An aspartate on one helix of the target, a bacterial nucleotidyltransferase substrate binding protein-like protein, lay beneath the CDR-L1 loop of the starting antibody Fv, with CDR-H3 and CDR-L2 touching nearby surfaces.

Target sequence: MPERDEANLLALLDAARRIRRYVSEVSSADEFGSNELVFDATLMNLVVVGEMVSRLTPELRTQHPEIDWQRVKDMRNLIAHDYLGIDAEEVWQICQSDVPLLEAQLEAILRQVQAHKQ

Starting design: VH: QVQLPESGPRLVKPSETLSLTCSVSGESISNSDFAWTWIRQHPGKGLEWIGNIYSKGRTDYSPSLKTRLTISIDTSKNQFYLRLNSATAADTAVYYCARLPVKLFPHTVVFLGMDVWGQGTTVTVSS VL: DIVMTQSPLSLPVTPGEPASISCRSSQSSKFLFKSIPVDWYLQKPGQSPQLLIYLTSFRDSGVPDRFSGSGSGTYFTLKISRVEAEDVGVYYCMQAKNNVFTFGQGTKVEIK

All structures and binding outcomes here were computed, not measured. Binder residues carry H: (heavy) or L: (light), target residues have no prefix, and numbering is sequential along each chain.

## Design 1: three loops

H:F105->Y / L:L32->F / L:F58->I was predicted to benefit binding greatly, and became the working design. L:L32 had touched R71, M75 and I94. Phenylalanine reached V72 and L102 in this largely hydrophobic pocket, kept the backbone hydrogen bond to the aspartate, D98, and added one with D68. H:Y105 lost contact with E103, and L:I58 with H64. Better pocket filling was a plausible cause, though no mutation was isolated.

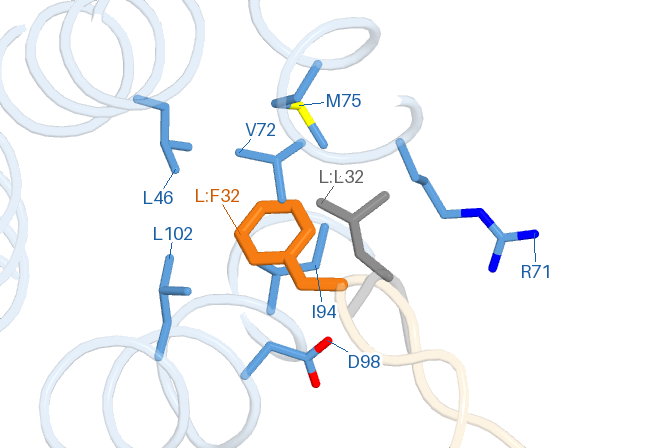
L:L32->F, with the old side chain gray, the new one orange, and target residues including V72, M75 and I94 blue. The close-ups each come from a single predicted structure, whose polar contacts are dashed; the text follows the consensus of the predictions, so the two can differ.

## Design 2: L:32 and L:33

The L:F32->L / L:F33->I form was predicted to perform far worse than the working design. The two rings had covered the pocket and neighbouring I67 and L101. Smaller side chains may have filled this surface poorly, but the variant could not be placed reliably enough to tell.

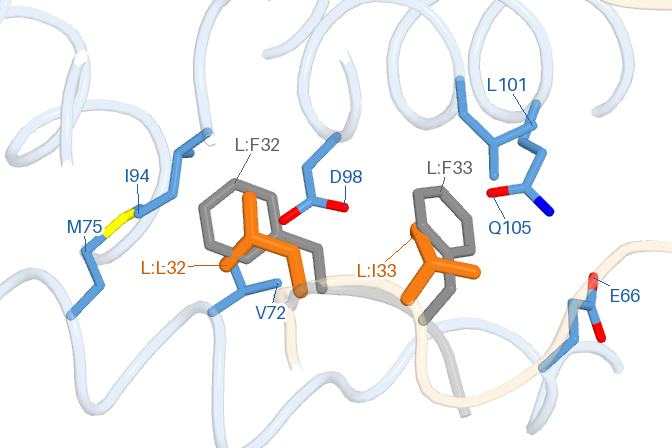
L:F32->L / L:F33->I with target M75, I94, D98 and L101.

## Design 3: H:105 and L:30

Under H:Y105->W / L:K30->H, predicted affinity went up, and both mutations were carried forward. Tyrosine had rested on R20 and P100. The larger indole also reached I19, V23 and V99 and hydrogen-bonded to E103. L:H30 lay against D98 and L101, whereas lysine had only grazed the target. Either mutation could have contributed.

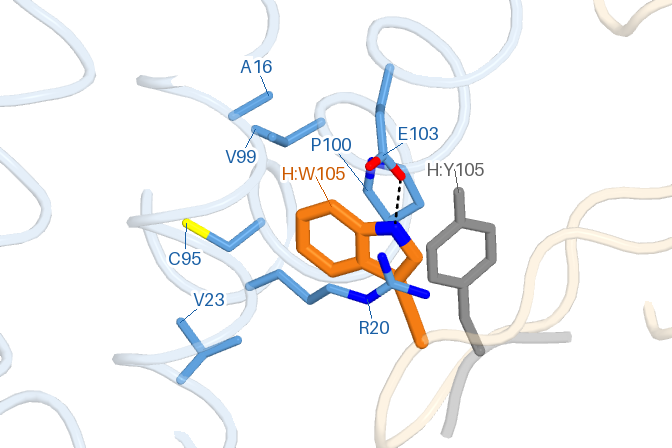
H:Y105->W among target R20, V99, P100 and E103.

## Design 4: L:34

L:K34->N was predicted to be neutral for binding and was not kept. Asparagine preserved the hydrogen bonds to the backbones of P65 and E66 but gave up lysine's packing against P65 and D68. The long, charged side chain apparently added little.

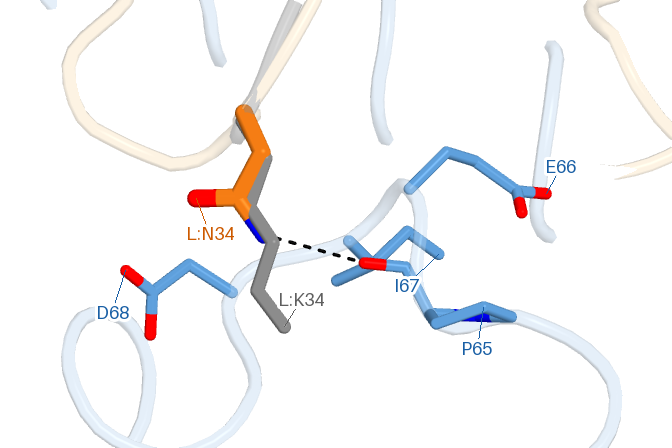
L:K34->N beside target P65, E66 and D68.

## Design 5: CDR-L1 and CDR-L2

The L:F32->L / L:F33->W / L:S57->R form fell far below the working design in predicted binding. Leucine retained only I94 among its packing partners, while L:W33 moved into the pocket. L:R57 exchanged serine's hydrogen bond to E66 for a salt bridge. As in design 2, losing the L:32 ring was a possible cause, confounded by the other mutations.

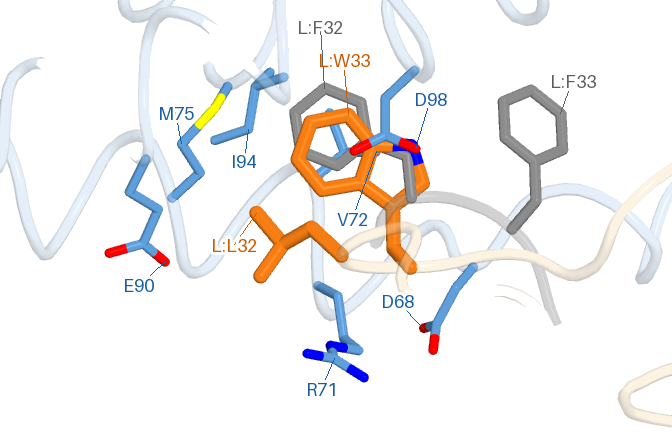
L:F32->L / L:F33->W with target R71, V72, M75 and I94.

## Design 6: CDR-H3

With H:W105->Y / H:H107->Y / H:T108->S, modelled affinity went down. H:Y105 still hydrogen-bonded to E103 but no longer reached I19, V23 or V99. H:Y107 bonded to the backbone of S27 instead of V26. Serine kept threonine's bond to the Q96 backbone but lost its packing against Q96 and P100. Reduced nonpolar contact may explain the decline.

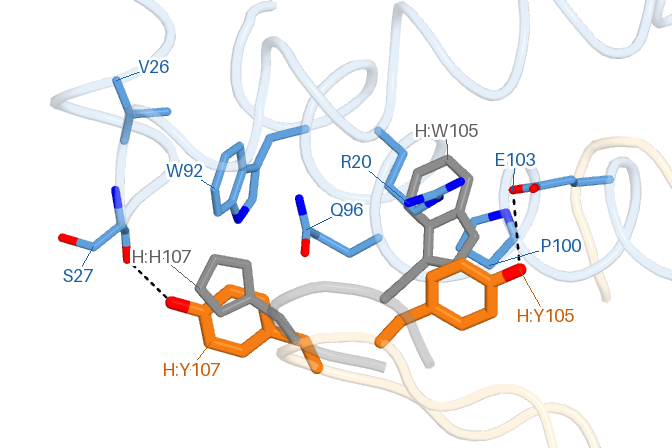
H:W105->Y / H:H107->Y with target R20, W92, Q96 and E103.

## Design 7: H:103, L:34 and L:56

H:K103->H / L:K34->I / L:T56->I had no clear computed effect on binding and was set aside. Histidine gave up the E107 salt bridge and touched A104. L:I34 left P65 for I67, D98, L101 and L102, and L:I56 leaned more firmly on E66. Added packing may have offset the lost polar contacts.

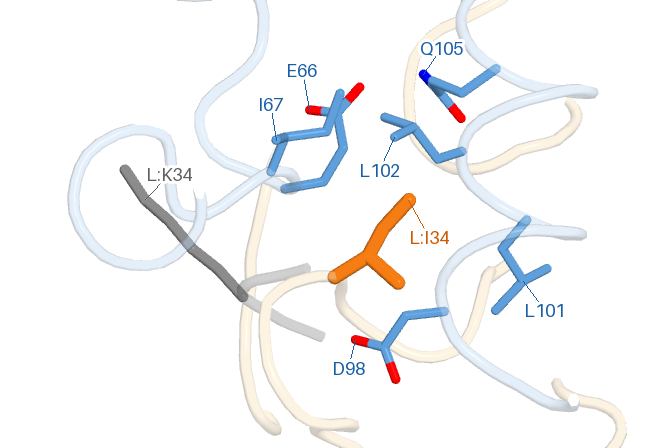
L:K34->I near target I67, L101 and L102, with the old binder laid onto the new pose.

## Design 8: L:34 again

The L:K34->G form was predicted to outperform the working design, and replaced it. Glycine lost lysine's bonds to P65 and E66 and hardly met the target, but the loop rearranged. L:F31 took over D98 and L101 from L:H30, and L:F33 now occupied the pocket, with L:F32 alongside on R71 and I94. Since asparagine had removed the charge without benefit, glycine's backbone freedom was the likelier explanation.

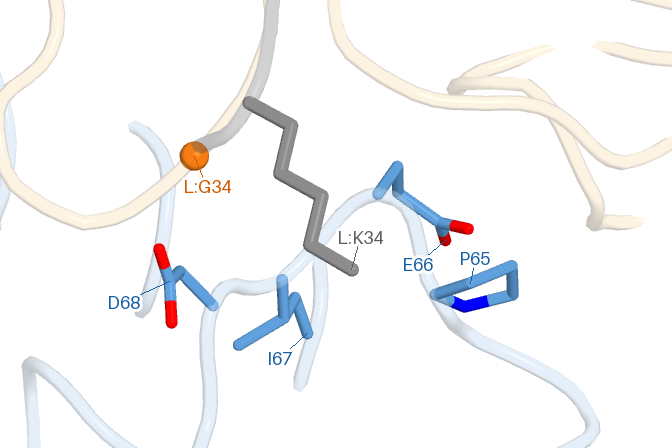
L:K34->G beside the target loop from P65 to D68.

## Design 9: L:33, L:37 and L:55

Under L:F33->K / L:P37->T / L:L55->G, predicted affinity dropped sharply. The original residues had covered the pocket, L101, and A104 with Q105, respectively. No dependable bound structure emerged for the variant. Burying lysine's charge among hydrophobic residues would be costly, but its share of the loss remained unknown.

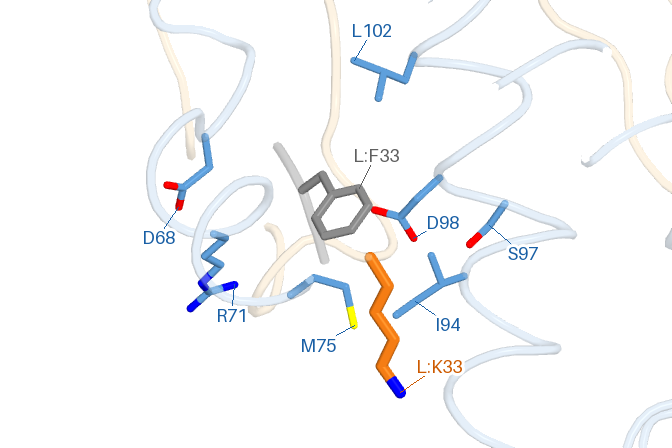
L:F33->K near target M75, I94 and D98, with the variant laid onto the earlier design's pose.

## Design 10: CDR-L2

L:L55->S / L:T56->I / L:I58->L was predicted to be detrimental to binding. Serine traded leucine's packing against A104 and Q105 for a hydrogen bond to Q105. L:I56 stayed on E66, while L:L58 kept A108 but left I109 and Q112 for E66. Thinner hydrophobic coverage of this helix probably mattered.

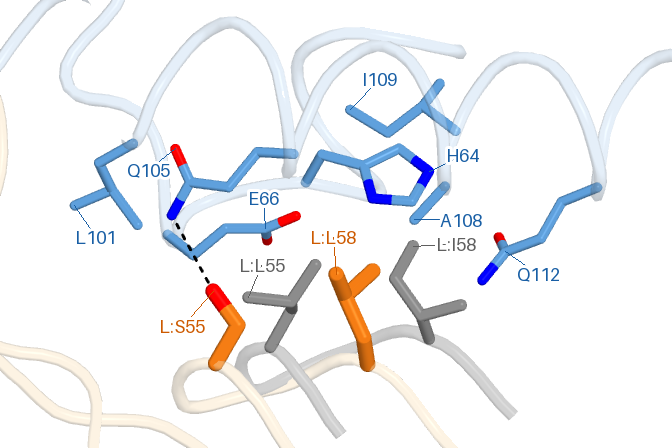
L:L55->S / L:I58->L along target Q105, A108, I109 and Q112.

## Design 11: H:104 to H:106

The H:L104->F / H:W105->F / H:P106->R form was computed to bind on a par with the working design, which stayed unchanged. H:F104 lost the backbone bond to R20, and H:F105 lost V99 and the E103 hydrogen bond. Where proline had only brushed S24, arginine bonded to the backbones of V23, S24 and V26, perhaps compensating.

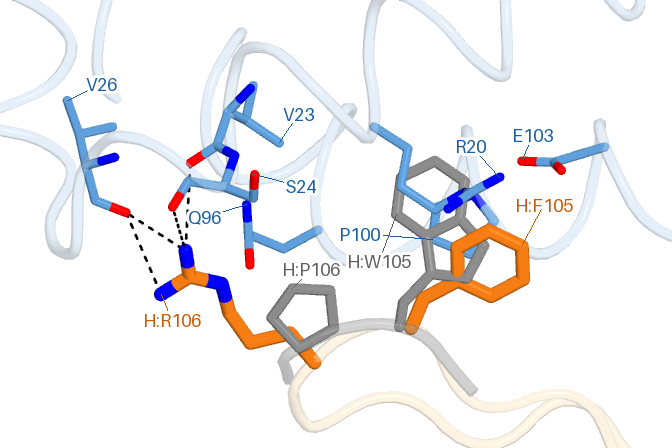
H:W105->F / H:P106->R with target R20, V23, S24 and E103.

## Design 12: L:58

Under L:I58->F, expected affinity held steady, and isoleucine was retained. The restored ring added H64 and Q105 to the contacts with A108, I109 and Q112, while L:S57 lost its bond to H64. Either hydrophobic residue seemed adequate, hinting that design 1 owed its gain to its other mutations.

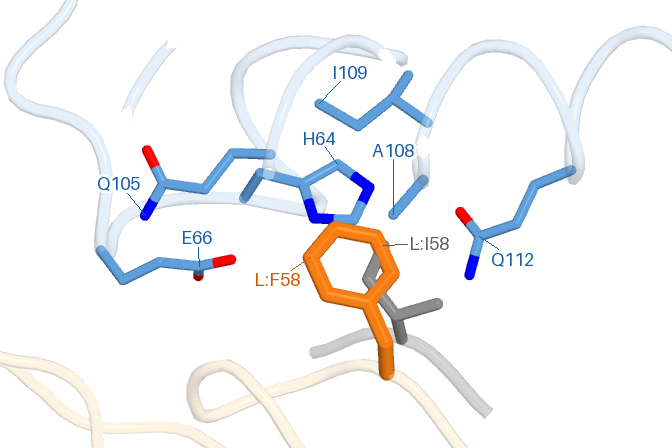
L:I58->F with target H64, A108, I109 and Q112.

## Design 13: L:33

L:F33->W was modelled as neutral for binding and was not adopted. Tryptophan kept phenylalanine's pocket contacts and extended to L46, V49, V99 and L102. However, L:S35 and L:G71 lost their backbone bonds with E66, possibly cancelling any benefit from the extra packing.

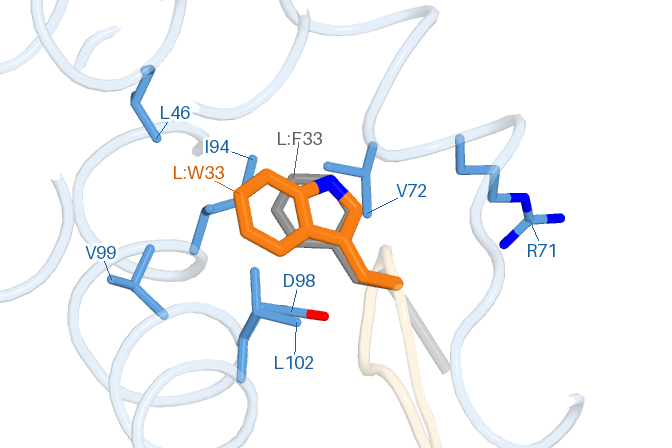
L:F33->W among target L46, V72, I94 and L102.

## Design 14: L:55

The L:L55->V form was predicted to bind less well than the working design. Valine kept Q105 but lost A104, suggesting that leucine's extra reach mattered. The backbone bonds with E66 also disappeared, although design 13 had lost them without a net penalty.

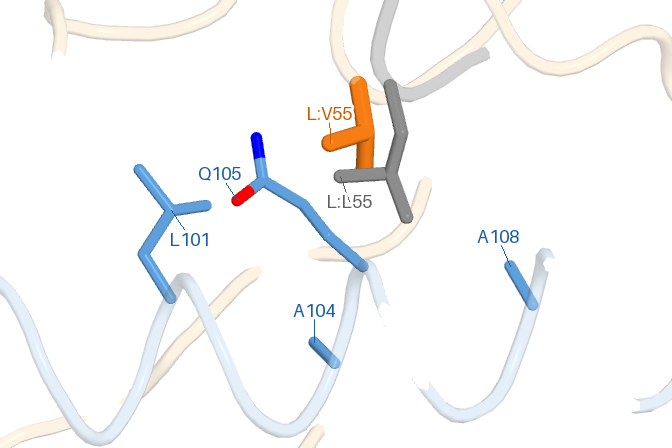
L:L55->V facing target L101, A104, Q105 and A108.

## Overall result

Design 8 was the best overall and was predicted to bind far better than the start. It carried H:F105->W / L:K30->H / L:L32->F / L:K34->G / L:F58->I.

Final sequence: VH: QVQLPESGPRLVKPSETLSLTCSVSGESISNSDFAWTWIRQHPGKGLEWIGNIYSKGRTDYSPSLKTRLTISIDTSKNQFYLRLNSATAADTAVYYCARLPVKLWPHTVVFLGMDVWGQGTTVTVSS VL: DIVMTQSPLSLPVTPGEPASISCRSSQSSHFFFGSIPVDWYLQKPGQSPQLLIYLTSIRDSGVPDRFSGSGSGTYFTLKISRVEAEDVGVYYCMQAKNNVFTFGQGTKVEIK

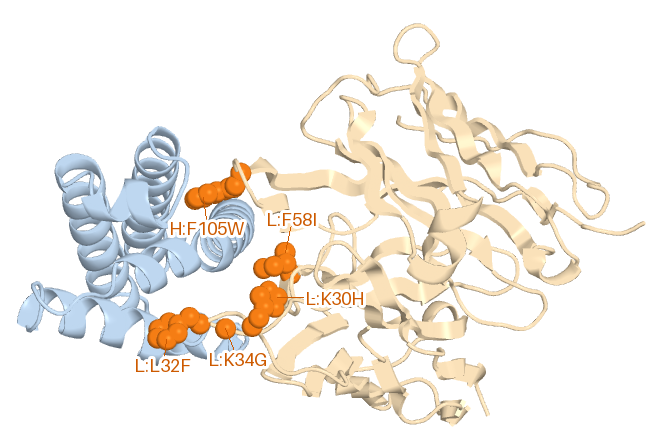
The final complex, with the target pale blue, the binder pale orange, and side chains that differ from the start as orange spheres.

## What the target wanted

The predictions favored aromatic residues at L:32 and L:33, covering the pocket around V72, M75 and I94 while their backbones bonded to D98. Phenylalanine sufficed at both, and glycine at L:34 appeared to help seat the loop. Along the helix from A104 to Q112, they favored leucine at L:55 and either isoleucine or phenylalanine at L:58.

In CDR-H3, the preferred design had tryptophan at H:105, between R20, P100 and E103, and threonine at H:108 against P100. Neither was tested alone, and phenylalanine at H:105 did about as well when both its neighbours also changed.

The predictions argued against shortening L:55 and, from combined mutations only, against aliphatic or charged replacements for the rings at L:32 and L:33. Extra bulk at L:33 or L:58 added contacts without improving predicted binding.